The starting design was a 63-residue minibinder with four strands and a helix, set against a phage tail collar domain-containing protein from Paenibacillus.

Target sequence, possibly one domain of the protein: MNKPYLGEIRKFTGESAPAGWVFCNGQELSVEQYQSLYAVIGAAYGGDGVNTFKVPELPQVKCFRTRENTAVQQQFMIATEGLVHEWNELRLT

Starting binder: MKQFYKIITDKGIYRVIIDIDENSDYVDVGILFKGPNKISFDELRYKKGEFSLQIIIDKILNQ

Here is the predicted structure of the unmutated complex.
């Protein structure tokens, strides 16, 4: 079973994000409720940085298809839970 | 096995996830960019013999 890494981004086809994920729609999340993800991305994408922060707003991967013209959307989602990891920092120029 | 890089530039910050699966001939790379006016996410795939971190660094510096 593949467990996600905290803050990992994947594509997902569905109307609701699975447990442990949120869609990257630029929405605000509570720092108190999503402390682990906040430790990874902080307020880099918005929010007040004390009580709230935002996830990235990434474009929907297009959707259209079907036997009955039912639209199917693929969206980026970010893991709010998962394996903890270190980020190797590099500074360029 | 995954490697995680936070690459800081004067244009913004790149968060790079490099997924090297021991059972695959490929390396999958996800690049999340945050700049002052732009957020983007790119997905790239390389053959193992053709990949190094320098390729990602060169891509960032040449864009």
């Amino acid at each position: 079973m593949n467990k996600p890494y905290l803050g990992e981004i994947r594509k997902f086809t569905g109307e609701s994000a699975p447990a442990g994920w949120v869609f990257c729609n630029g929405q605000e999340l509570s720092v108190e409720q999503y402390q682990s993800l906040y430790a990874v991305i902080g307020a880099a994408y918005g929010g007040d940085g004390v009580n709230t922060f935002k996830v990235p707003e990434l474009p929907q991967v297009k959707c259209f298809r079907t036997r009955e013209n039912t639209a199917v959307q693929q969206q980026f989602m970010i893991a709010t839970e998962g394996l903890v990891h270190e980020w190797n920092e590099l500074r360029l120029t | 096995m995954k490697q995680f890089y936070k690459i800081i530039t004067d244009k913004g910050i790149y968060r790079v996830i490099i997924d090297i699966d021991e059972n695959s001939d490929y390396v999958d790379v996800g690049i999340l960019f945050k700049g002052p006016n732009k957020i983007s996410f790119d997905e790239l795939r390389y053959k193992k013999g053709e990949f190094s971190l320098q390729i990602i660094i060169d891509k960032i510096l040449n864009q």

All structures and binding effects here came from computation rather than experiment.

The binder's first strand paired with a target strand, with F4, K6 and I8 making backbone hydrogen bonds along target N88, L90 and L92. The ring of binder F4 lay against target Y5, H85 and W87, while I57 and L61 on the binder's helix covered target L92. Across the binder's sheet, L32, K34 and I39 gathered around target Y45, and F41 met target I9, L58 and F76. Binder K2, K6 and E43 formed salt bridges with target E8, E89 and K11, respectively.

Each mutant was compared with its parent, the best design up to that point. All changes were in the binder.

## Mutant 1

Y5N/I8M/L32M/E43D was predicted to diminish binding sharply. The model gave no reliable placement, so the new contacts were unknown. In the parent, binder Y5 had rested on target N88 and L90, and I8 on target E89 and R91. Asparagine suits strands poorly and may have weakened the pairing, but the four changes could not be separated.

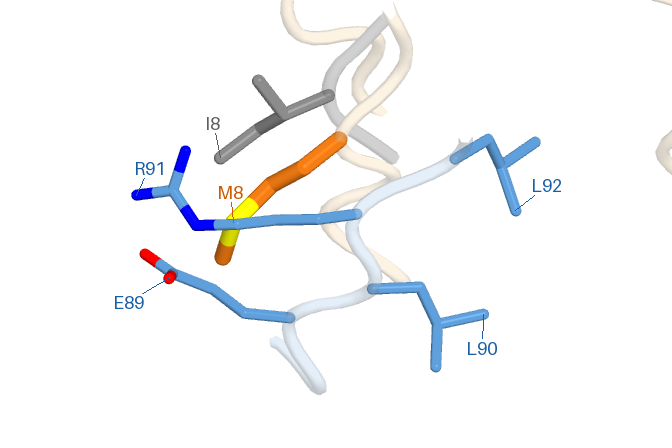
I8M overlaid on the parent's pose, with the old side chain gray, the new one orange, and target E89, L90, R91 and L92 blue. Each close-up shows one of several predicted models, with close polar atoms joined by dashes; the text counts only contacts that most of the models share.

## Mutant 2

F4I/I8Y was predicted to destabilize the complex. Both first-strand positions kept their backbone hydrogen bonds and their neighbours, so the contacts did not explain the loss. Isoleucine may have fitted the rings of target Y5, H85 and W87 less well than phenylalanine, though the bulkier Y8 could also have been responsible.

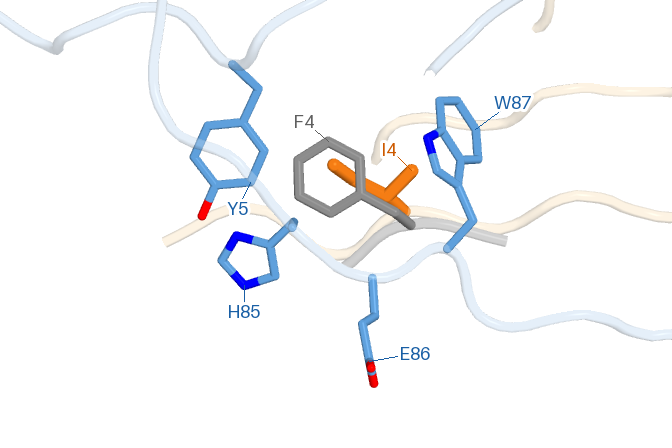
F4I beside target Y5, H85, E86 and W87.

## Mutant 3

With F4Y/I60T, predicted binding diminished, and the binder's position became uncertain. F4Y added a hydroxyl to a ring lodged among target aromatics, while I60T made a helix residue at the fringe of target L92 more polar. Either polar group might have been costly to bury.

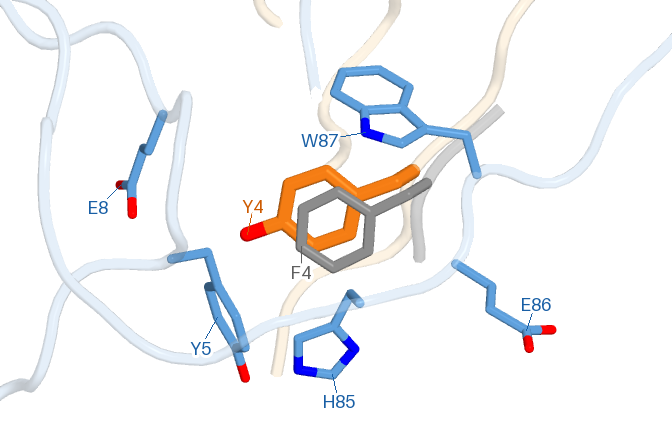
F4Y with target Y5, E8, H85, E86 and W87.

## Mutant 4

F41L/L61F was predicted to destabilize the complex severely, leaving no dependable structure to inspect. It removed the fourth-strand ring that had met target I9, L58 and F76, and enlarged the helix residue at target L92. Both replacements were hydrophobic, which suggested that shape mattered as well.

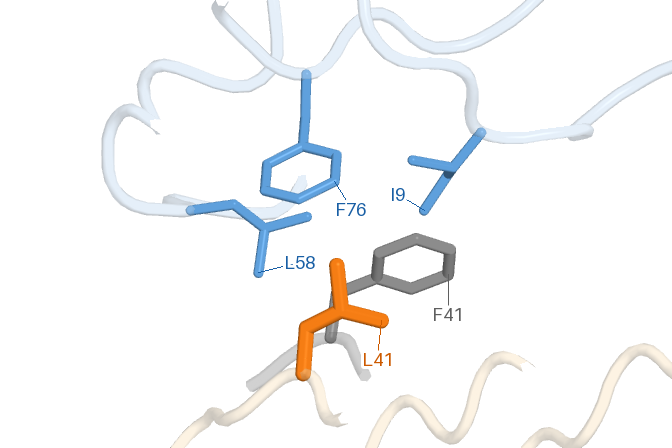
F41L near target I9, L58 and F76.

## Mutant 5

G30D/I39V was predicted to boost binding and became the parent. On the third strand, D30 just grazed target I9, where glycine had made no lasting contact. On the fourth, the smaller V39 still leaned on target Y45. These small differences offered no clear reason for the gain, and neither change was tested alone.

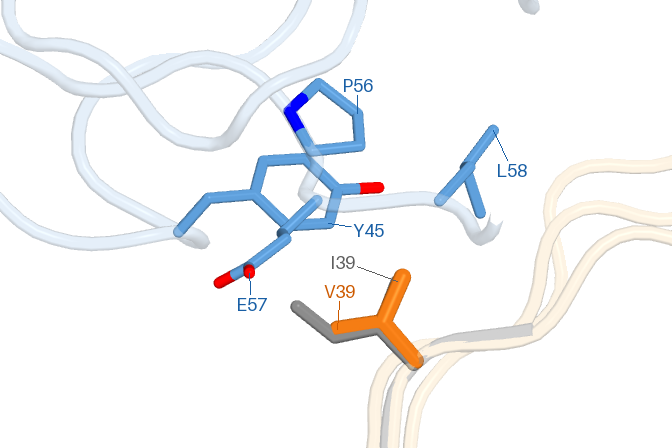
I39V alongside target Y45, P56, E57 and L58.

## Mutant 6

I17V/I57M was predicted to stabilize the complex, and both changes were carried forward. V17, on the second strand, kept target W87 and added target Y5. From the helix, M57 reached target L90 as well as L92, plausibly because methionine is longer and more flexible. The added packing apparently outweighed the loss of binder K2's salt bridge to target E8.

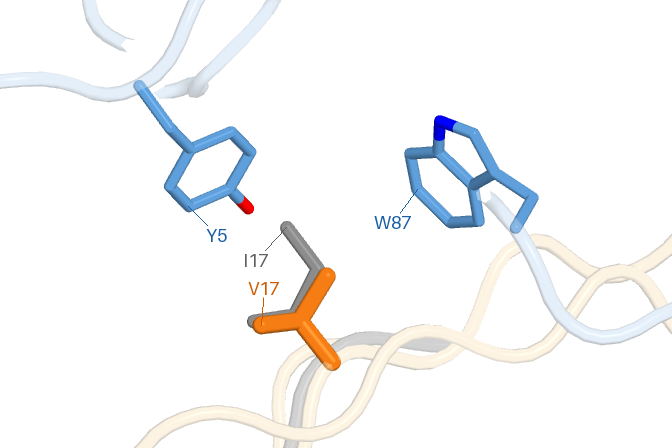
I17V next to target Y5 and W87.

## Mutant 7

E43S/G49E left predicted binding about the same, so the parent stayed. Serine gave up the salt bridge to target K11, and loop position 49 had no regular target partner before or after. The bridge seemed to be worth little, as often happens when water competes for the charges.

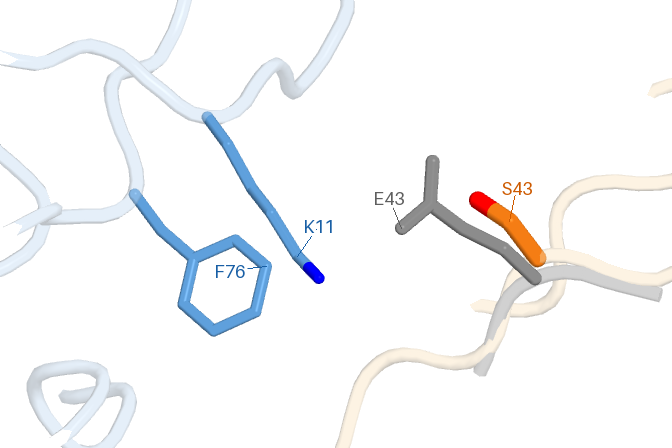
E43S with target K11 and F76.

## Mutant 8

The helix changes L53F/I55T made little difference to the complex's predicted stability and were not kept. F53 reached target L90, which leucine had not, while position 55 stayed out of the interface. Binder L61 meanwhile lost its packing against target L92, so gain and loss may have cancelled.

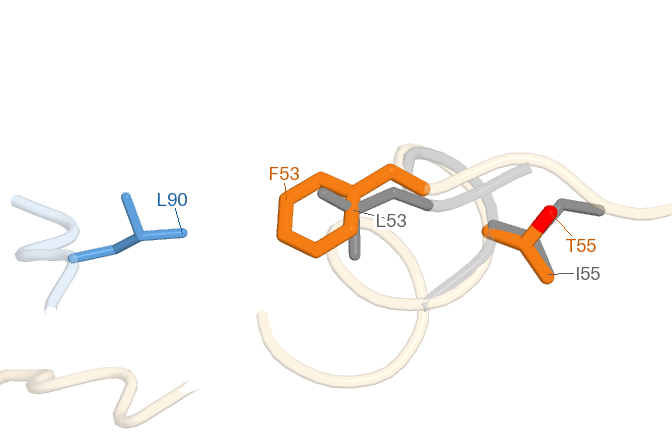
L53F and I55T shown with target L90.

## Mutant 9

For K6R/E43Q, predicted binding was essentially unchanged, and the parent was retained. R6 preserved the backbone pairing and the salt bridge to target E89 but no longer lay against target W87. Neutral Q43 only brushed target K11, again suggesting that this salt bridge was dispensable.

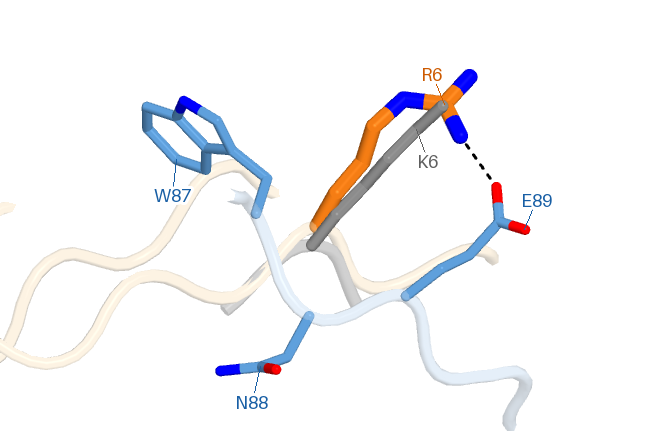
K6R beside target W87, N88 and E89.

## Mutant 10

F4Q/V39F was predicted to diminish binding greatly. No trustworthy pose emerged, leaving only the old contacts to reason from. Glutamine put a polar amide where a ring had met target Y5, H85 and W87, and phenylalanine may have been too large for valine's place by target Y45.

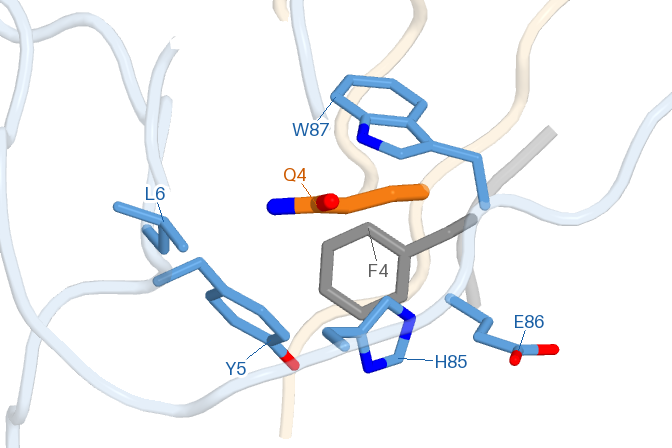
F4Q with target Y5, L6, H85, E86 and W87.

## Mutant 11

F41V/L61M was predicted to destabilize the complex. V41 still touched target L58 and F76 but fell short of target I9, whereas M61 stayed on target L92. Binder V39 picked up target L58, evidently without making up the difference. An underfilled hydrophobic patch at position 41 was the likelier cause.

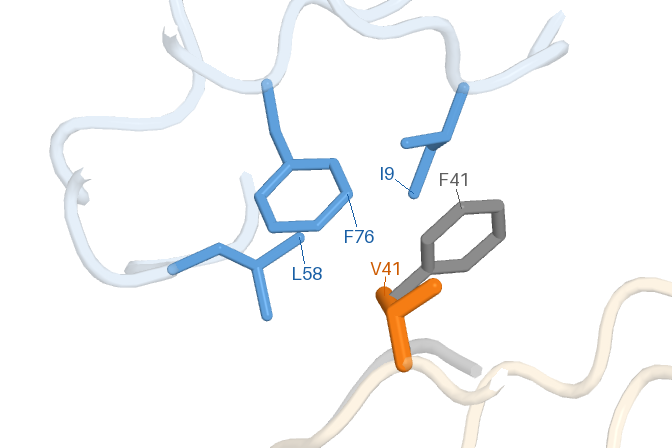
F41V facing target I9, L58 and F76.

## Mutant 12

L32F/K34E was predicted to destabilize the complex markedly. Where L32 had met only target I9, F32 also spread over target Y45, P56 and L58. However, binder V39 lost target Y45 and binder F41 lost target L58, as though the new ring had displaced its neighbours. E34 remained against target Y45, but its reversed charge may also have hurt.

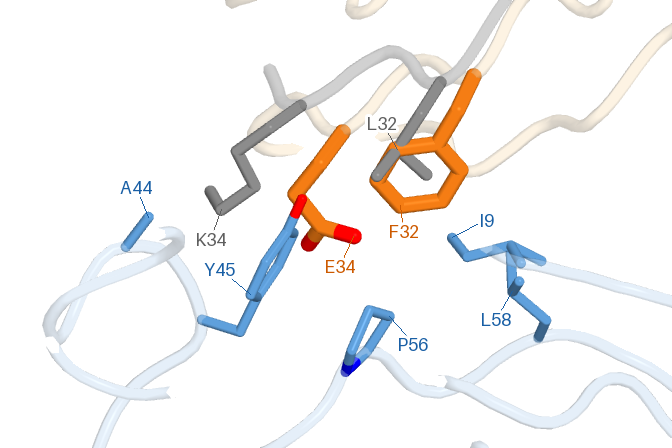
L32F and K34E among target I9, A44, Y45, P56 and L58.

## Mutant 13

F4L/E43N diminished predicted binding. L4 held on to target H85 and W87 but lost target Y5. N43 dropped the bridge to target K11, and binder D30 came near the like-charged target E8. Since earlier mutants had tolerated losing that bridge, the missing ring at position 4 was the stronger suspect.

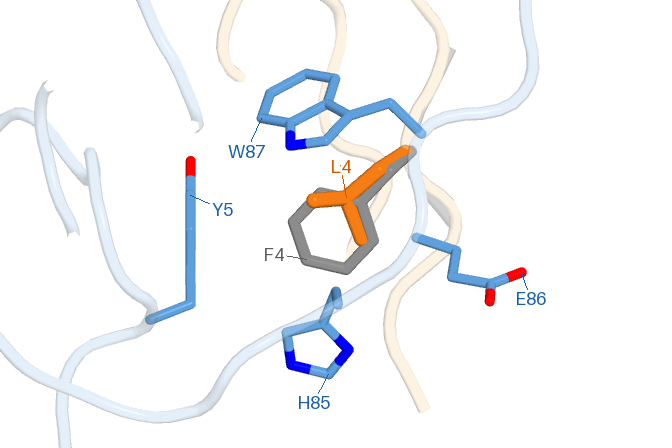
F4L near target Y5, H85, E86 and W87.

## Mutant 14

V17I/V39T/M57I/L61R was predicted to diminish binding. Restoring isoleucine at positions 17 and 57 removed their contacts with target Y5 and L90, respectively, undoing the packing gained in mutant 6. T39 and R61 still touched target Y45 and L92, but brought polarity to largely nonpolar partners, which may have added to the cost.

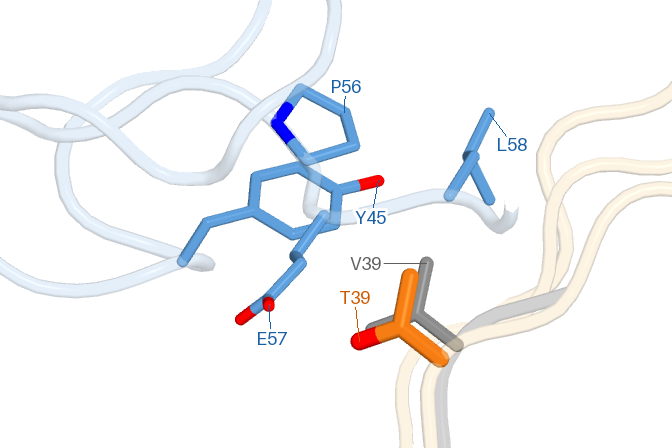
V39T beside target Y45, P56, E57 and L58.

## Mutant 15

F4A/I8F destabilized the modelled complex. The strand pairing survived, but little A4 could not reach target Y5. F8 kept isoleucine's neighbours, target E89 and R91, while binder K6 lost its salt bridge to E89. The result fitted a preference for phenylalanine at position 4, although a ring at position 8 may have contributed.

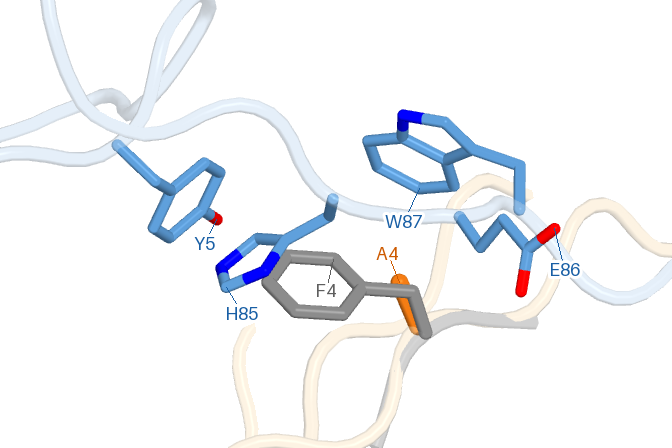
F4A with target Y5, H85, E86 and W87.

## Mutant 16

K6L/P36K/L53F/Q63N was predicted to boost binding, making it the new parent. L6 kept the backbone bonds to target N88 and L90 but gave up lysine's packing on target W87 and its bridge to target E89. F53 again met target L90 as binder L61 eased off target L92, and loop residues K36 and N63 made no consistent target contact.

The contacts did not account for the gain. L53F had been neutral alongside I55T, so the benefit may have come from the other changes or from the combination.

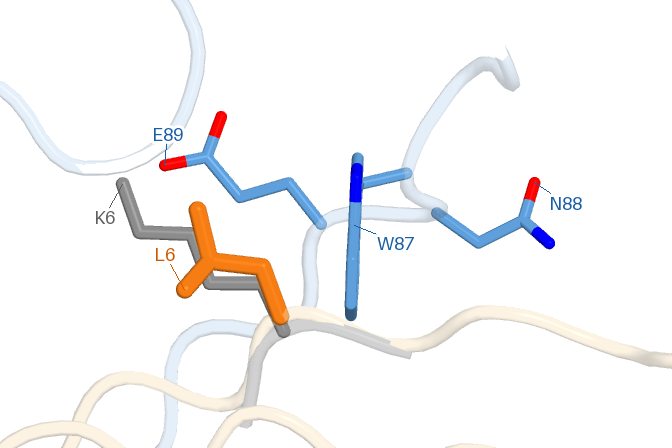
K6L alongside target W87, N88 and E89.

## Mutant 17

F41A/E43D was predicted to diminish binding steeply. A41 remained by target L58 and F76 but lost target I9, while D43 kept the salt bridge and packed against target K11. Among shifts elsewhere, binder R15 stopped packing on target V40, and binder K2 regained its bridge to target E8 while nearing the positive target R10. Removing the large ring probably did most of the damage, in line with the other mutants at position 41.

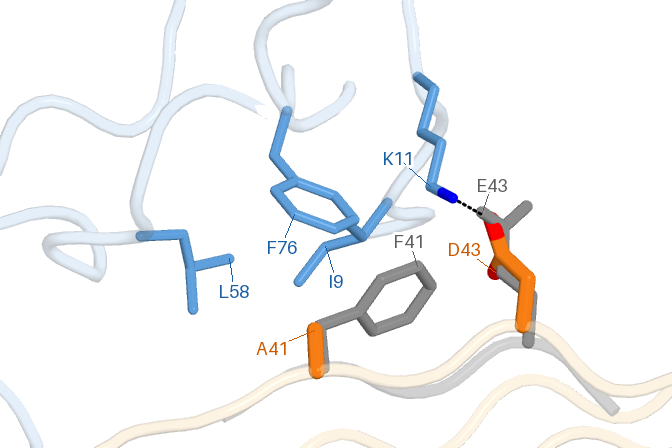
F41A and E43D with target I9, K11, L58 and F76.

## Mutant 18

I8M/D10L/E43N/L61F was predicted to destabilize the complex heavily, and the binder could not be placed with confidence. In the parent, I8 had paired with the target strand, E43 had bridged to target K11, and D10 and L61 had skimmed target L92. I8M and L61F had each appeared in another large loss, making them suspects, though neither was isolated.

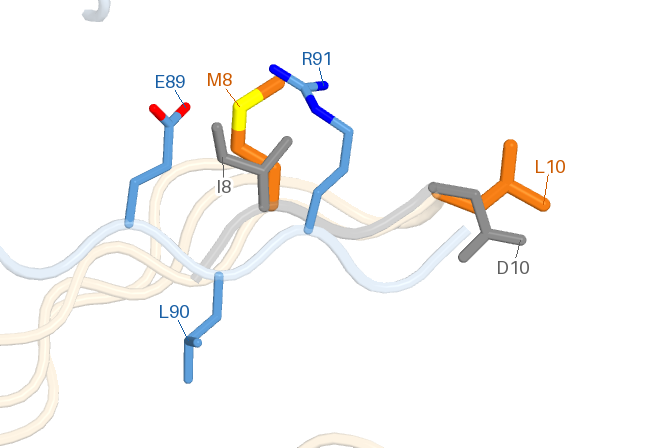
I8M and D10L overlaid on the parent's pose, with target E89, L90 and R91.

## The best design and what the target favored

Mutant 16 was the best overall, carrying K6L/I17V/G30D/P36K/I39V/L53F/I57M/Q63N relative to the start. Together these changes were predicted to boost binding greatly, and the interface was modelled with confidence.

Final binder: MKQFYLIITDKGIYRVVIDIDENSDYVDVDILFKGKNKVSFDELRYKKGEFSFQIIMDKILNN

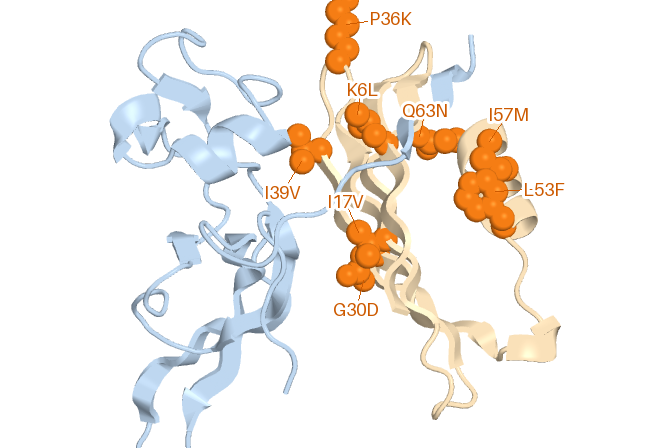
The final complex, with the target pale blue, the binder pale orange and side chains that differ from the start as orange spheres.

The predictions favored a binder whose first strand paired with target N88 to L92 through the backbone of positions 4, 6 and 8, supported by two phenylalanines. F4 met target Y5, H85 and W87, and F41 covered target I9, L58 and F76. Every mutant replacing F4, F41 or I8 fared worse, though each carried other changes too.

Around these anchors, the favored binder had compact nonpolar side chains: V17 at target Y5 and W87, L32 at target I9, and V39 at target Y45. Its larger F53 and M57 reached from the helix to target L90 and L92. The salt bridges from binder positions 2, 6 and 43 appeared expendable. The predictions argued against shrinking either phenylalanine or making position 4 polar and, less firmly, against placing bulky rings at positions 8, 32, 39 or 61.